A binder for this site on the HTH lysR-type domain-containing protein from Tetragenococcus had to cover exposed hydrocarbon while accommodating the charges around it. A proline and a leucine lay among polar groups, flanked by lysine and arginine side chains that had acidic neighbours of their own.

Target sequence: MKIQDLIYFKHLVDSTSFTKTAETFFVSQPSISLTLKRLEEEFNVQLITRDRTSRNFQLRPEGEILYKNAGKIIDLLTATKQEMDNLETQTVQLGFLPTIGGFYLPKMLPAMSKLTPIYT

Starting minibinder, 76 residues: DDDEEEEEEILRVFLARSAQYKATMAFYKKAAEEEGSEEAREKYYDVMDEYDDWVYDFVEANPGLEEIIYEYLEAN

Predicted complex (target, then binder):
């Protein structure tokens, strides 16, 4: 089970559409269907009842449990990333000094080749 | 060893048929977008549903390949 599987599942429930979910994440519809299959195998339950011909489905009680908790898991990961980014922003603001442009104007890639693979 | 060769052959079958589905979907998508054809748009979604059903059944028949197929579908 991957965190991405939970993200796809949450959107699938929110949109009620395998097609819209696939389009939103720029993946194929079989990716979403196999995500659901993987989740159901992981928990050994059925999460939805699906009519593949009509593209409709109903969320089973087990699916409601996963949906609620998947939302909490995703929110916690988002908050965790935000806390990390706040530290990085503070570090960058304190530690950044523009040194090269002020002294030599080295537009020349060769001198900056020692620092260059990631410049500019 | 024998299992690896059989799995590679099964995976080649999957990739070939998957490419056929993708080519058919691309054809109808182009027709729907460039010609404004609602019939082509409906066929695009019909082929997409057929592809989805075929992949599901393929994985059911080849459970040892599920992870590999899943990763391929996400990348492609």

All structures were predicted, and every verdict on binding was computed from them rather than measured.

The starting design presented its second and third helices. Its Tyr51, Val55, Val59, Tyr70 and Leu73 gathered around target Pro30 and Leu34, while its carboxylates paired with target Lys37, Arg38, Arg50, Arg52 and Arg55. Each mutant was made from the best design so far, and only improvements were carried forward.

## Mutant 1

The Val59Gln/Leu73Pro mutant, modelled with the target, was seemingly a far weaker binder than the starting design. Val59 had rested against target Leu34 and Lys37, and Leu73 against Pro30 and Leu34. No reliable arrangement of the complex emerged, so lost hydrophobic contact and a proline-distorted third helix remained only plausible explanations.

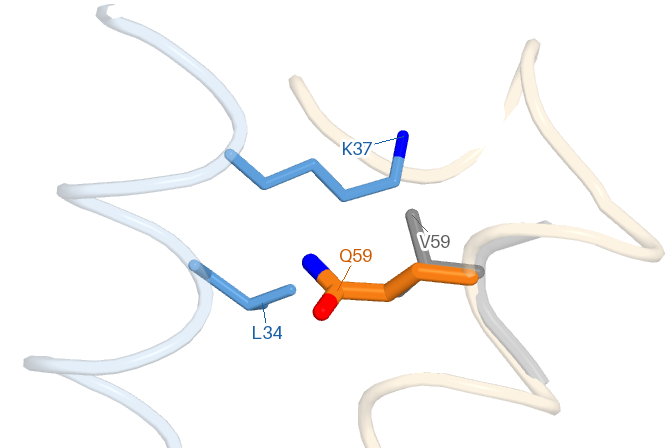
Val59Gln superimposed on the earlier pose beside target Leu34 and Lys37, with the old side chain gray, the new one orange and target residues blue. These views use one predicted model apiece and draw its polar contacts as dashes; the text follows the consensus of the predictions, so the two can differ.

## Mutant 2

The binder bearing Tyr45Arg, Asp52Ser and Val55Trp was predicted to hold the target less well than the starting design. Along the second helix, Arg45 gained a salt bridge to target Glu23, but Ser52 lacked the aspartate's bridges to target Arg50 and Arg52. Trp55 kept target Pro30 and lost Leu34. The binder also sat differently, perhaps to accommodate the bulky indole.

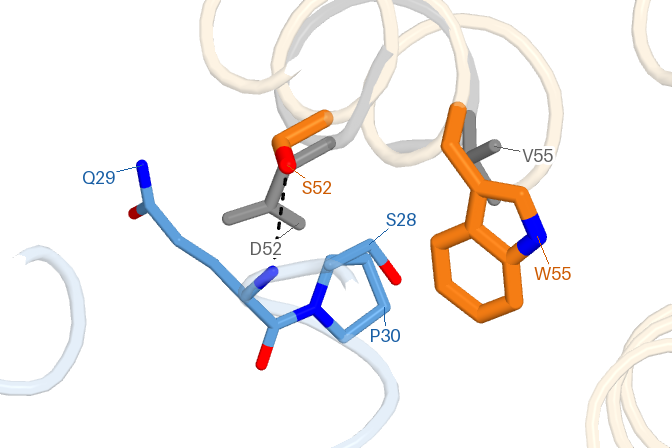
Asp52Ser and Val55Trp near target Ser28, Gln29 and Pro30, with the old binder superimposed on the new pose.

## Mutant 3

Consider Asp53Glu with Glu67Trp, a pair predicted to hurt binding. Glu53 still touched target Arg52 but no longer formed a salt bridge, and Trp67 found no lasting contact to replace the bridge to target Arg38. Losing these ion pairs probably mattered, and conserving a charge had not conserved its geometry.

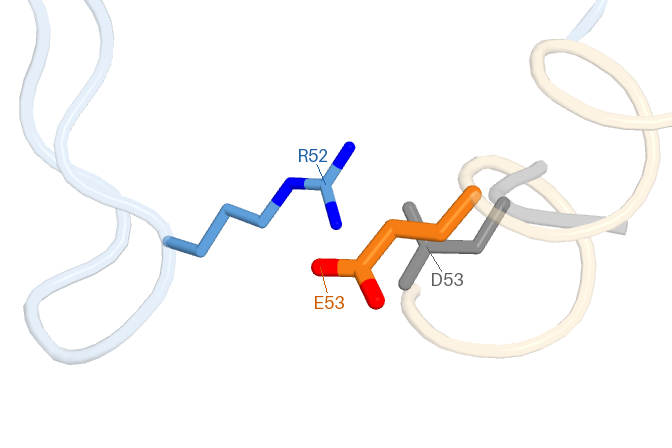
Asp53Glu beside target Arg52.

## Mutant 4

Modelled in the complex, the Val55Thr/Ile69Val mutant appeared to bind more weakly. Position 55 still met target Pro30 and Leu34, and position 69 still only grazed Leu34. The contacts offered no explanation, although a hydroxyl against nonpolar surface may have been costly to desolvate.

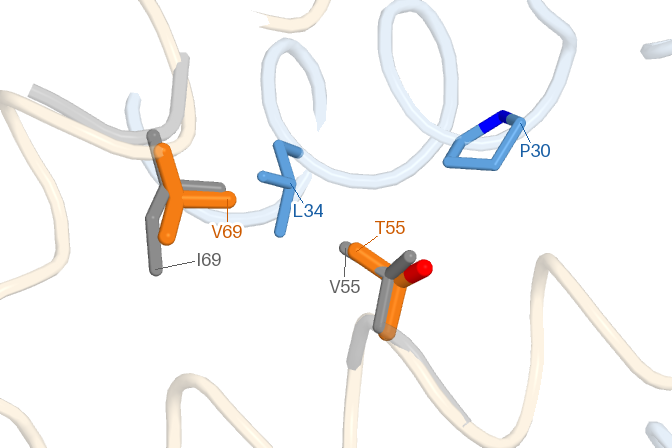
Val55Thr and Ile69Val with target Pro30 and Leu34.

## Mutant 5

The binder carrying Tyr45Glu and Leu73Pro was expected to adhere less well than the starting design. Position 45 lost target Thr19, while position 73 lost Pro30, Leu34 and a backbone hydrogen bond to Ser31. The binder shifted, bringing its Phe14 onto target Pro30, which suggested that the replaced residues had helped to seat it.

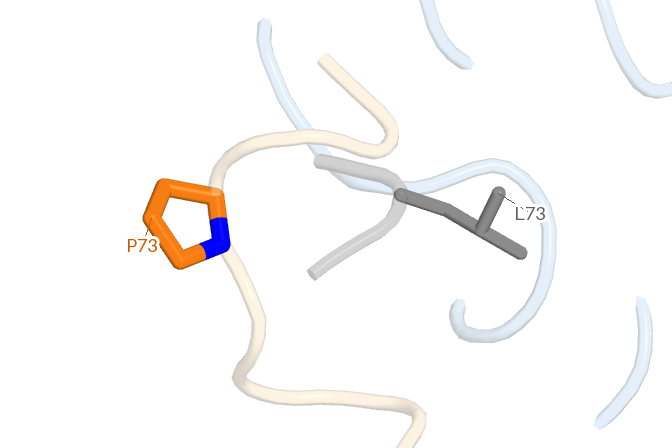
Leu73Pro, with the old binder superimposed on the new pose.

## Mutant 6

Next came Met48Thr and Val59Met, which together reduced predicted binding. Thr48 retained contact with target Gln29, but Met59 reached only Leu34, where valine had also met Lys37. Binder Asp52 lost its hydrogen bond to target Gln29 as well, so the cost may have been spread along the second helix.

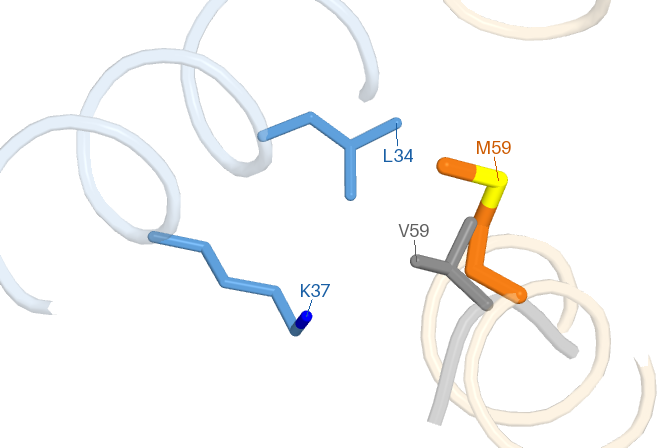
Val59Met beside target Leu34 and Lys37.

## Mutant 7

The Tyr51Leu/Glu66Leu/Tyr70Trp mutant, modelled with the target, seemed about equal to the starting design, which was retained. Leu51 preserved contact with target Pro30. Leu66 gave up a salt bridge to target Lys37, but removed a like charge near Glu41 and lay against Arg38. Trp70 kept the hydrogen bond to target Thr35 and lost that to Asp5. Gains and losses may have cancelled.

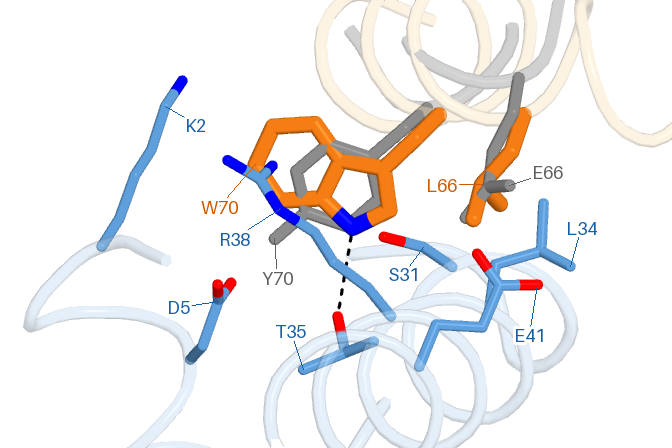
Tyr70Trp and Glu66Leu among target residues including Asp5, Leu34, Thr35, Arg38 and Glu41.

## Mutant 8

With Leu73Met and Glu74Trp, the binder was predicted to grip the target less well. Near the end of the third helix, Met73 preserved the leucine's contacts, and Trp74 settled against target Gln4 and Tyr8, which glutamate had only brushed. However, binder Asp53 lost its salt bridge to target Arg52, possibly outweighing the added surface.

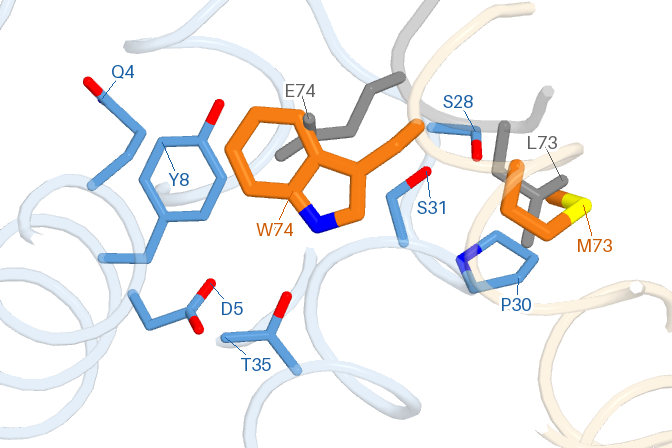
Leu73Met and Glu74Trp among target residues including Gln4, Tyr8, Pro30 and Ser31.

## Mutant 9

Consider Asp49Pro with Glu66Gln. The pair helped predicted binding, and this mutant became the best design so far. Pro49 lay against target Arg55, where aspartate had formed a salt bridge along with a hydrogen bond to Gln29. Gln66 exchanged the bridge to target Lys37 for simple packing, and a like-charge encounter with Glu41 for a hydrogen bond. Binder Glu74 also gained a bridge to target Lys2. Relief of repulsion was a plausible contributor, but neither mutation was tested alone.

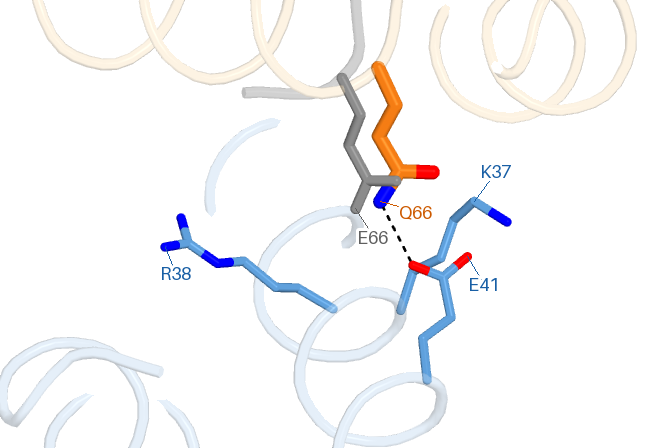
Glu66Gln beside target Lys37, Arg38 and Glu41.

## Mutant 10

In the modelled complex, the Asp52Ser/Gln66Leu mutant seemed to bind about as well as mutant 9, which was retained. Ser52 kept a hydrogen bond to target Ser33 but lost one to Gln29 and the salt bridge to Arg50. Leu66 traded its predecessor's hydrogen bond for packing across target Leu34, Lys37, Arg38 and Glu41, perhaps compensating.

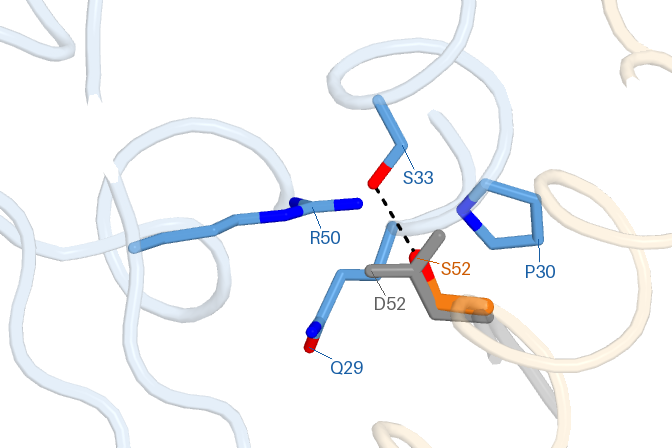
Asp52Ser with target Gln29, Pro30, Ser33 and Arg50.

## Mutant 11

The binder bearing Glu4Pro and Asp52Ser was predicted to hold far less well than mutant 9. Ser52 again lost the polar links to target Gln29 and Arg50, now without Leu66 to compensate. That suggested a real role for the aspartate, although proline at position 4, which had no lasting target contact before or after, might have disturbed the first helix.

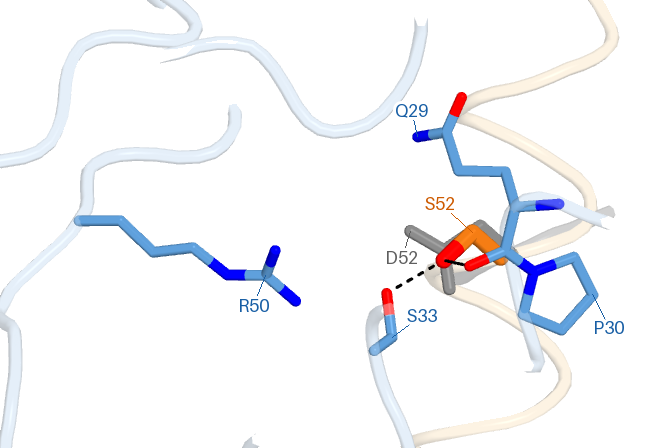
Asp52Ser beside target Gln29, Pro30, Ser33 and Arg50.

## Mutant 12

Next came Tyr44Ser, Val59Ala and Glu60Lys, which greatly hurt predicted binding. Tyr44 had only grazed target Glu23, whereas Val59 had covered Leu34 and Lys37, and Glu60 had paired with that lysine. The complex could not be placed reliably. Reduced packing and a positive charge facing target Lys37 were possible causes.

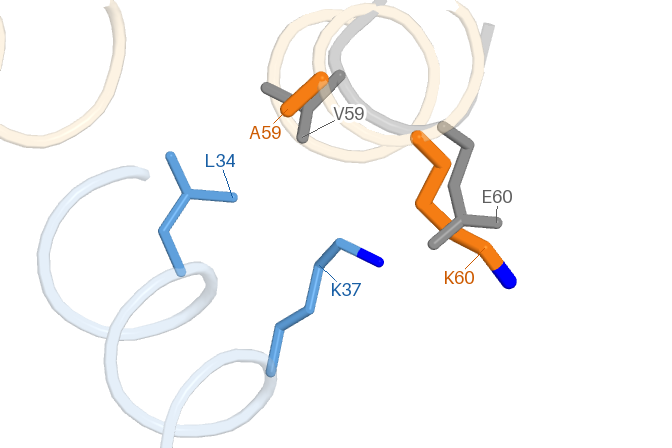
Val59Ala and Glu60Lys superimposed on the earlier pose beside target Leu34 and Lys37.

## Mutant 13

The Val47Thr/Trp54Phe mutant, modelled with the target, was seemingly a far weaker binder. Neither second-helix position engaged the target consistently, before or after. Binder Tyr56 lost target Lys37 and binder Asp53 gained a backbone hydrogen bond to target Arg52, changes that hardly explained so large a decline. The original residues may have supported the binder's own fold.

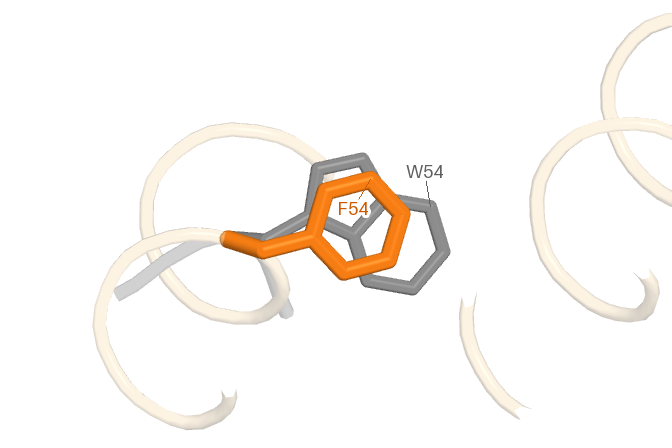
Trp54Phe in the binder.

## Mutant 14

The binder carrying Tyr44Phe, Met48Trp and Glu60Gln was expected to adhere far less well than mutant 9. Previously, Tyr44 had skimmed target Glu23, Met48 had rested on Thr19, and Glu60 had bridged to Lys37. With no dependable model of the new complex, crowding by the tryptophan was only a conjecture.

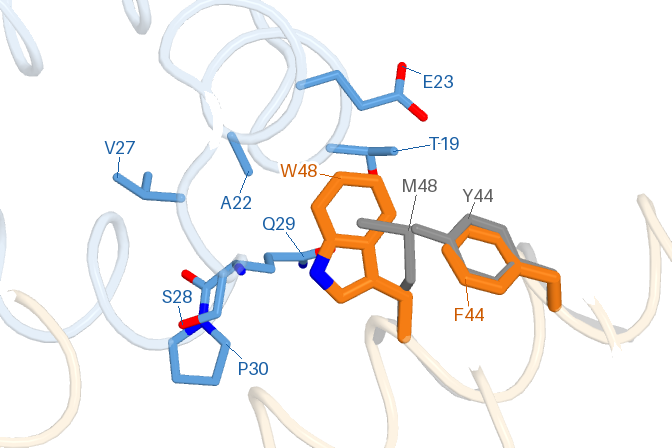
Met48Trp and Tyr44Phe superimposed on the earlier pose near target residues including Thr19, Glu23 and Gln29.

## Mutant 15

Take Tyr45Phe, Asp53Glu and Tyr70Lys, which together sharply reduced predicted binding. Tyr45 had hydrogen-bonded to target Glu23, Asp53 had paired with Arg52 and Arg55, and Tyr70 had covered Leu34 and Arg38. No trustworthy pose resulted. A missing hydroxyl, a displaced carboxylate and a cation near arginine could each have contributed.

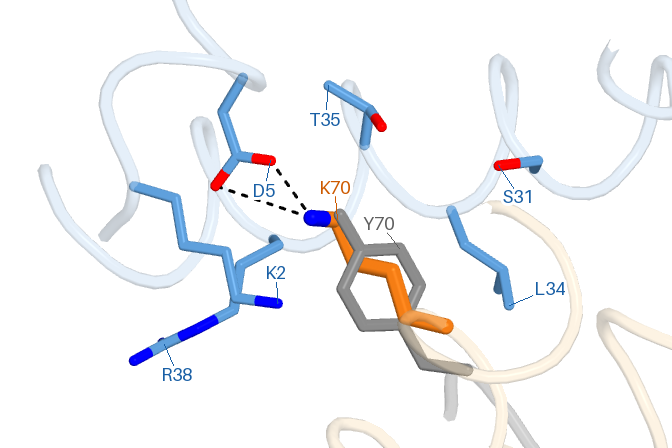
Tyr70Lys among target residues including Asp5, Leu34, Thr35 and Arg38.

## Mutant 16

Modelled in the complex, the Glu35Asp/Pro49Asp/Glu74Ala mutant appeared weaker than mutant 9. Binder position 35 remained without lasting target contact. Asp49 recovered its links to target Gln29 and Arg55, but Ala74 lost the bridge to target Lys2, and binder Tyr45 parted from target Glu23. The restored polar contacts apparently did not cover the losses.

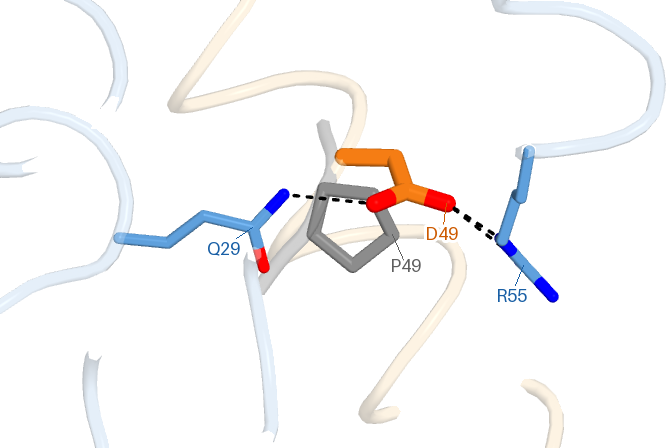
Pro49Asp beside target Gln29 and Arg55.

## Mutant 17

With Phe27Tyr and Glu60Ser, the binder was predicted to grip less well than mutant 9. Ser60 scarcely reached target Lys37, the glutamate's former salt-bridge partner, although binder Gln66 gained a hydrogen bond to it. The lost ion pair may have mattered in this setting, or Tyr27, which like phenylalanine made no steady target contact, may have acted through the fold.

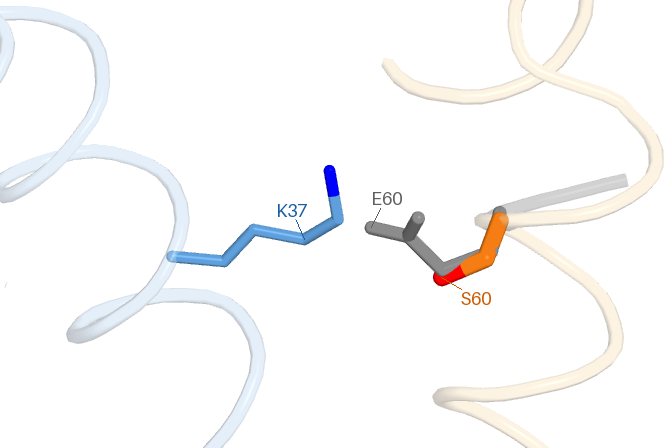
Glu60Ser beside target Lys37.

## Mutant 18

Consider Val55Ala, Glu60Ser and Gln66Leu. They greatly helped predicted binding, and this mutant replaced mutant 9 as the best design so far. Ala55 kept contact with target Pro30, and Ser60 replaced the salt bridge to Lys37 with a hydrogen bond. Leu66 gave up the hydrogen bond to target Glu41 and lay across Leu34, Lys37 and Arg38, plausibly using the hydrocarbon stems of the basic residues. Binder Tyr70 gained contacts with target Gln4 and Thr35.

Ser60 and Leu66 had each appeared earlier without a net gain, so the benefit may have depended on the combination, with smaller side chains letting the helices settle differently.

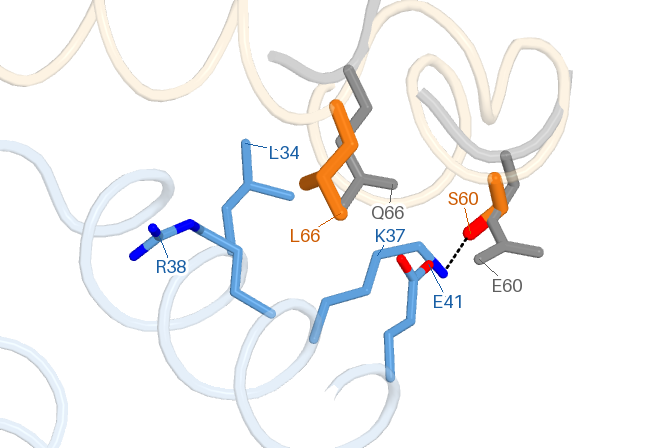
Gln66Leu and Glu60Ser with target Leu34, Lys37, Arg38 and Glu41.

## Mutant 19

The Pro49Asp/Ser60Glu/Leu66Glu mutant, modelled with the target, was seemingly a far weaker binder than mutant 18. Asp49 bridged to target Arg55 and both glutamates to Lys37, but both also approached target Glu41. The leucine's packing disappeared, and binder Tyr45 lost target Thr19 and Glu23. The extra salt bridges apparently could not repay the repulsion and lost packing.

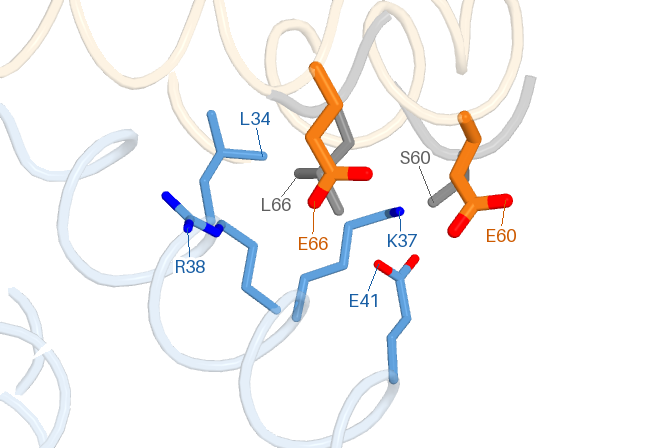
Leu66Glu and Ser60Glu with target Leu34, Lys37, Arg38 and Glu41.

## What the predictions favored

The best design overall was mutant 18, carrying Asp49Pro, Val55Ala, Glu60Ser and Glu66Leu relative to the start. Its interface was confidently modelled, and its predicted binding was far better than the starting design's.

Final sequence: DDDEEEEEEILRVFLARSAQYKATMAFYKKAAEEEGSEEAREKYYDVMPEYDDWAYDFVSANPGLLEIIYEYLEAN

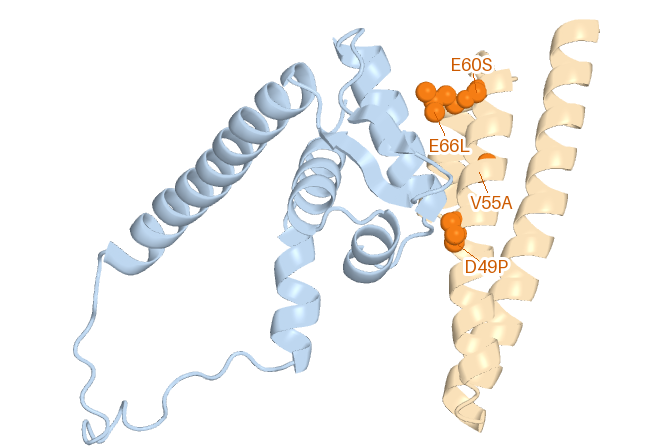
The final complex, with the target pale blue, the binder pale orange and side chains that differ from the start as orange spheres.

The predictions favored a nonpolar centre, with binder Tyr51, Ala55 and Leu73 around target Pro30, and binder Val59, Leu66 and Tyr70 over target Leu34. They favored acids facing arginines: binder Asp52, Asp53 and Asp57 at the target's Arg50, Arg52 and Arg55, and binder Glu67 at target Arg38. Tyrosines at binder positions 45 and 70 combined packing with hydrogen bonding, while Pro49 rested against target Arg55. Where target Lys37 adjoined Glu41, the preferred combination was uncharged, with a small polar residue at binder position 60 and leucine at 66.

Because mutations came in groups, the warnings applied less surely to any single change. The predictions disfavored proline at binder position 73, bulky or polar residues at 55, replacing Val59, lengthening Asp53 and disturbing the Val47/Trp54 pair. They also weighed against giving up hydrophobic packing for salt bridges that brought the binder's carboxylates close to one of the target's own.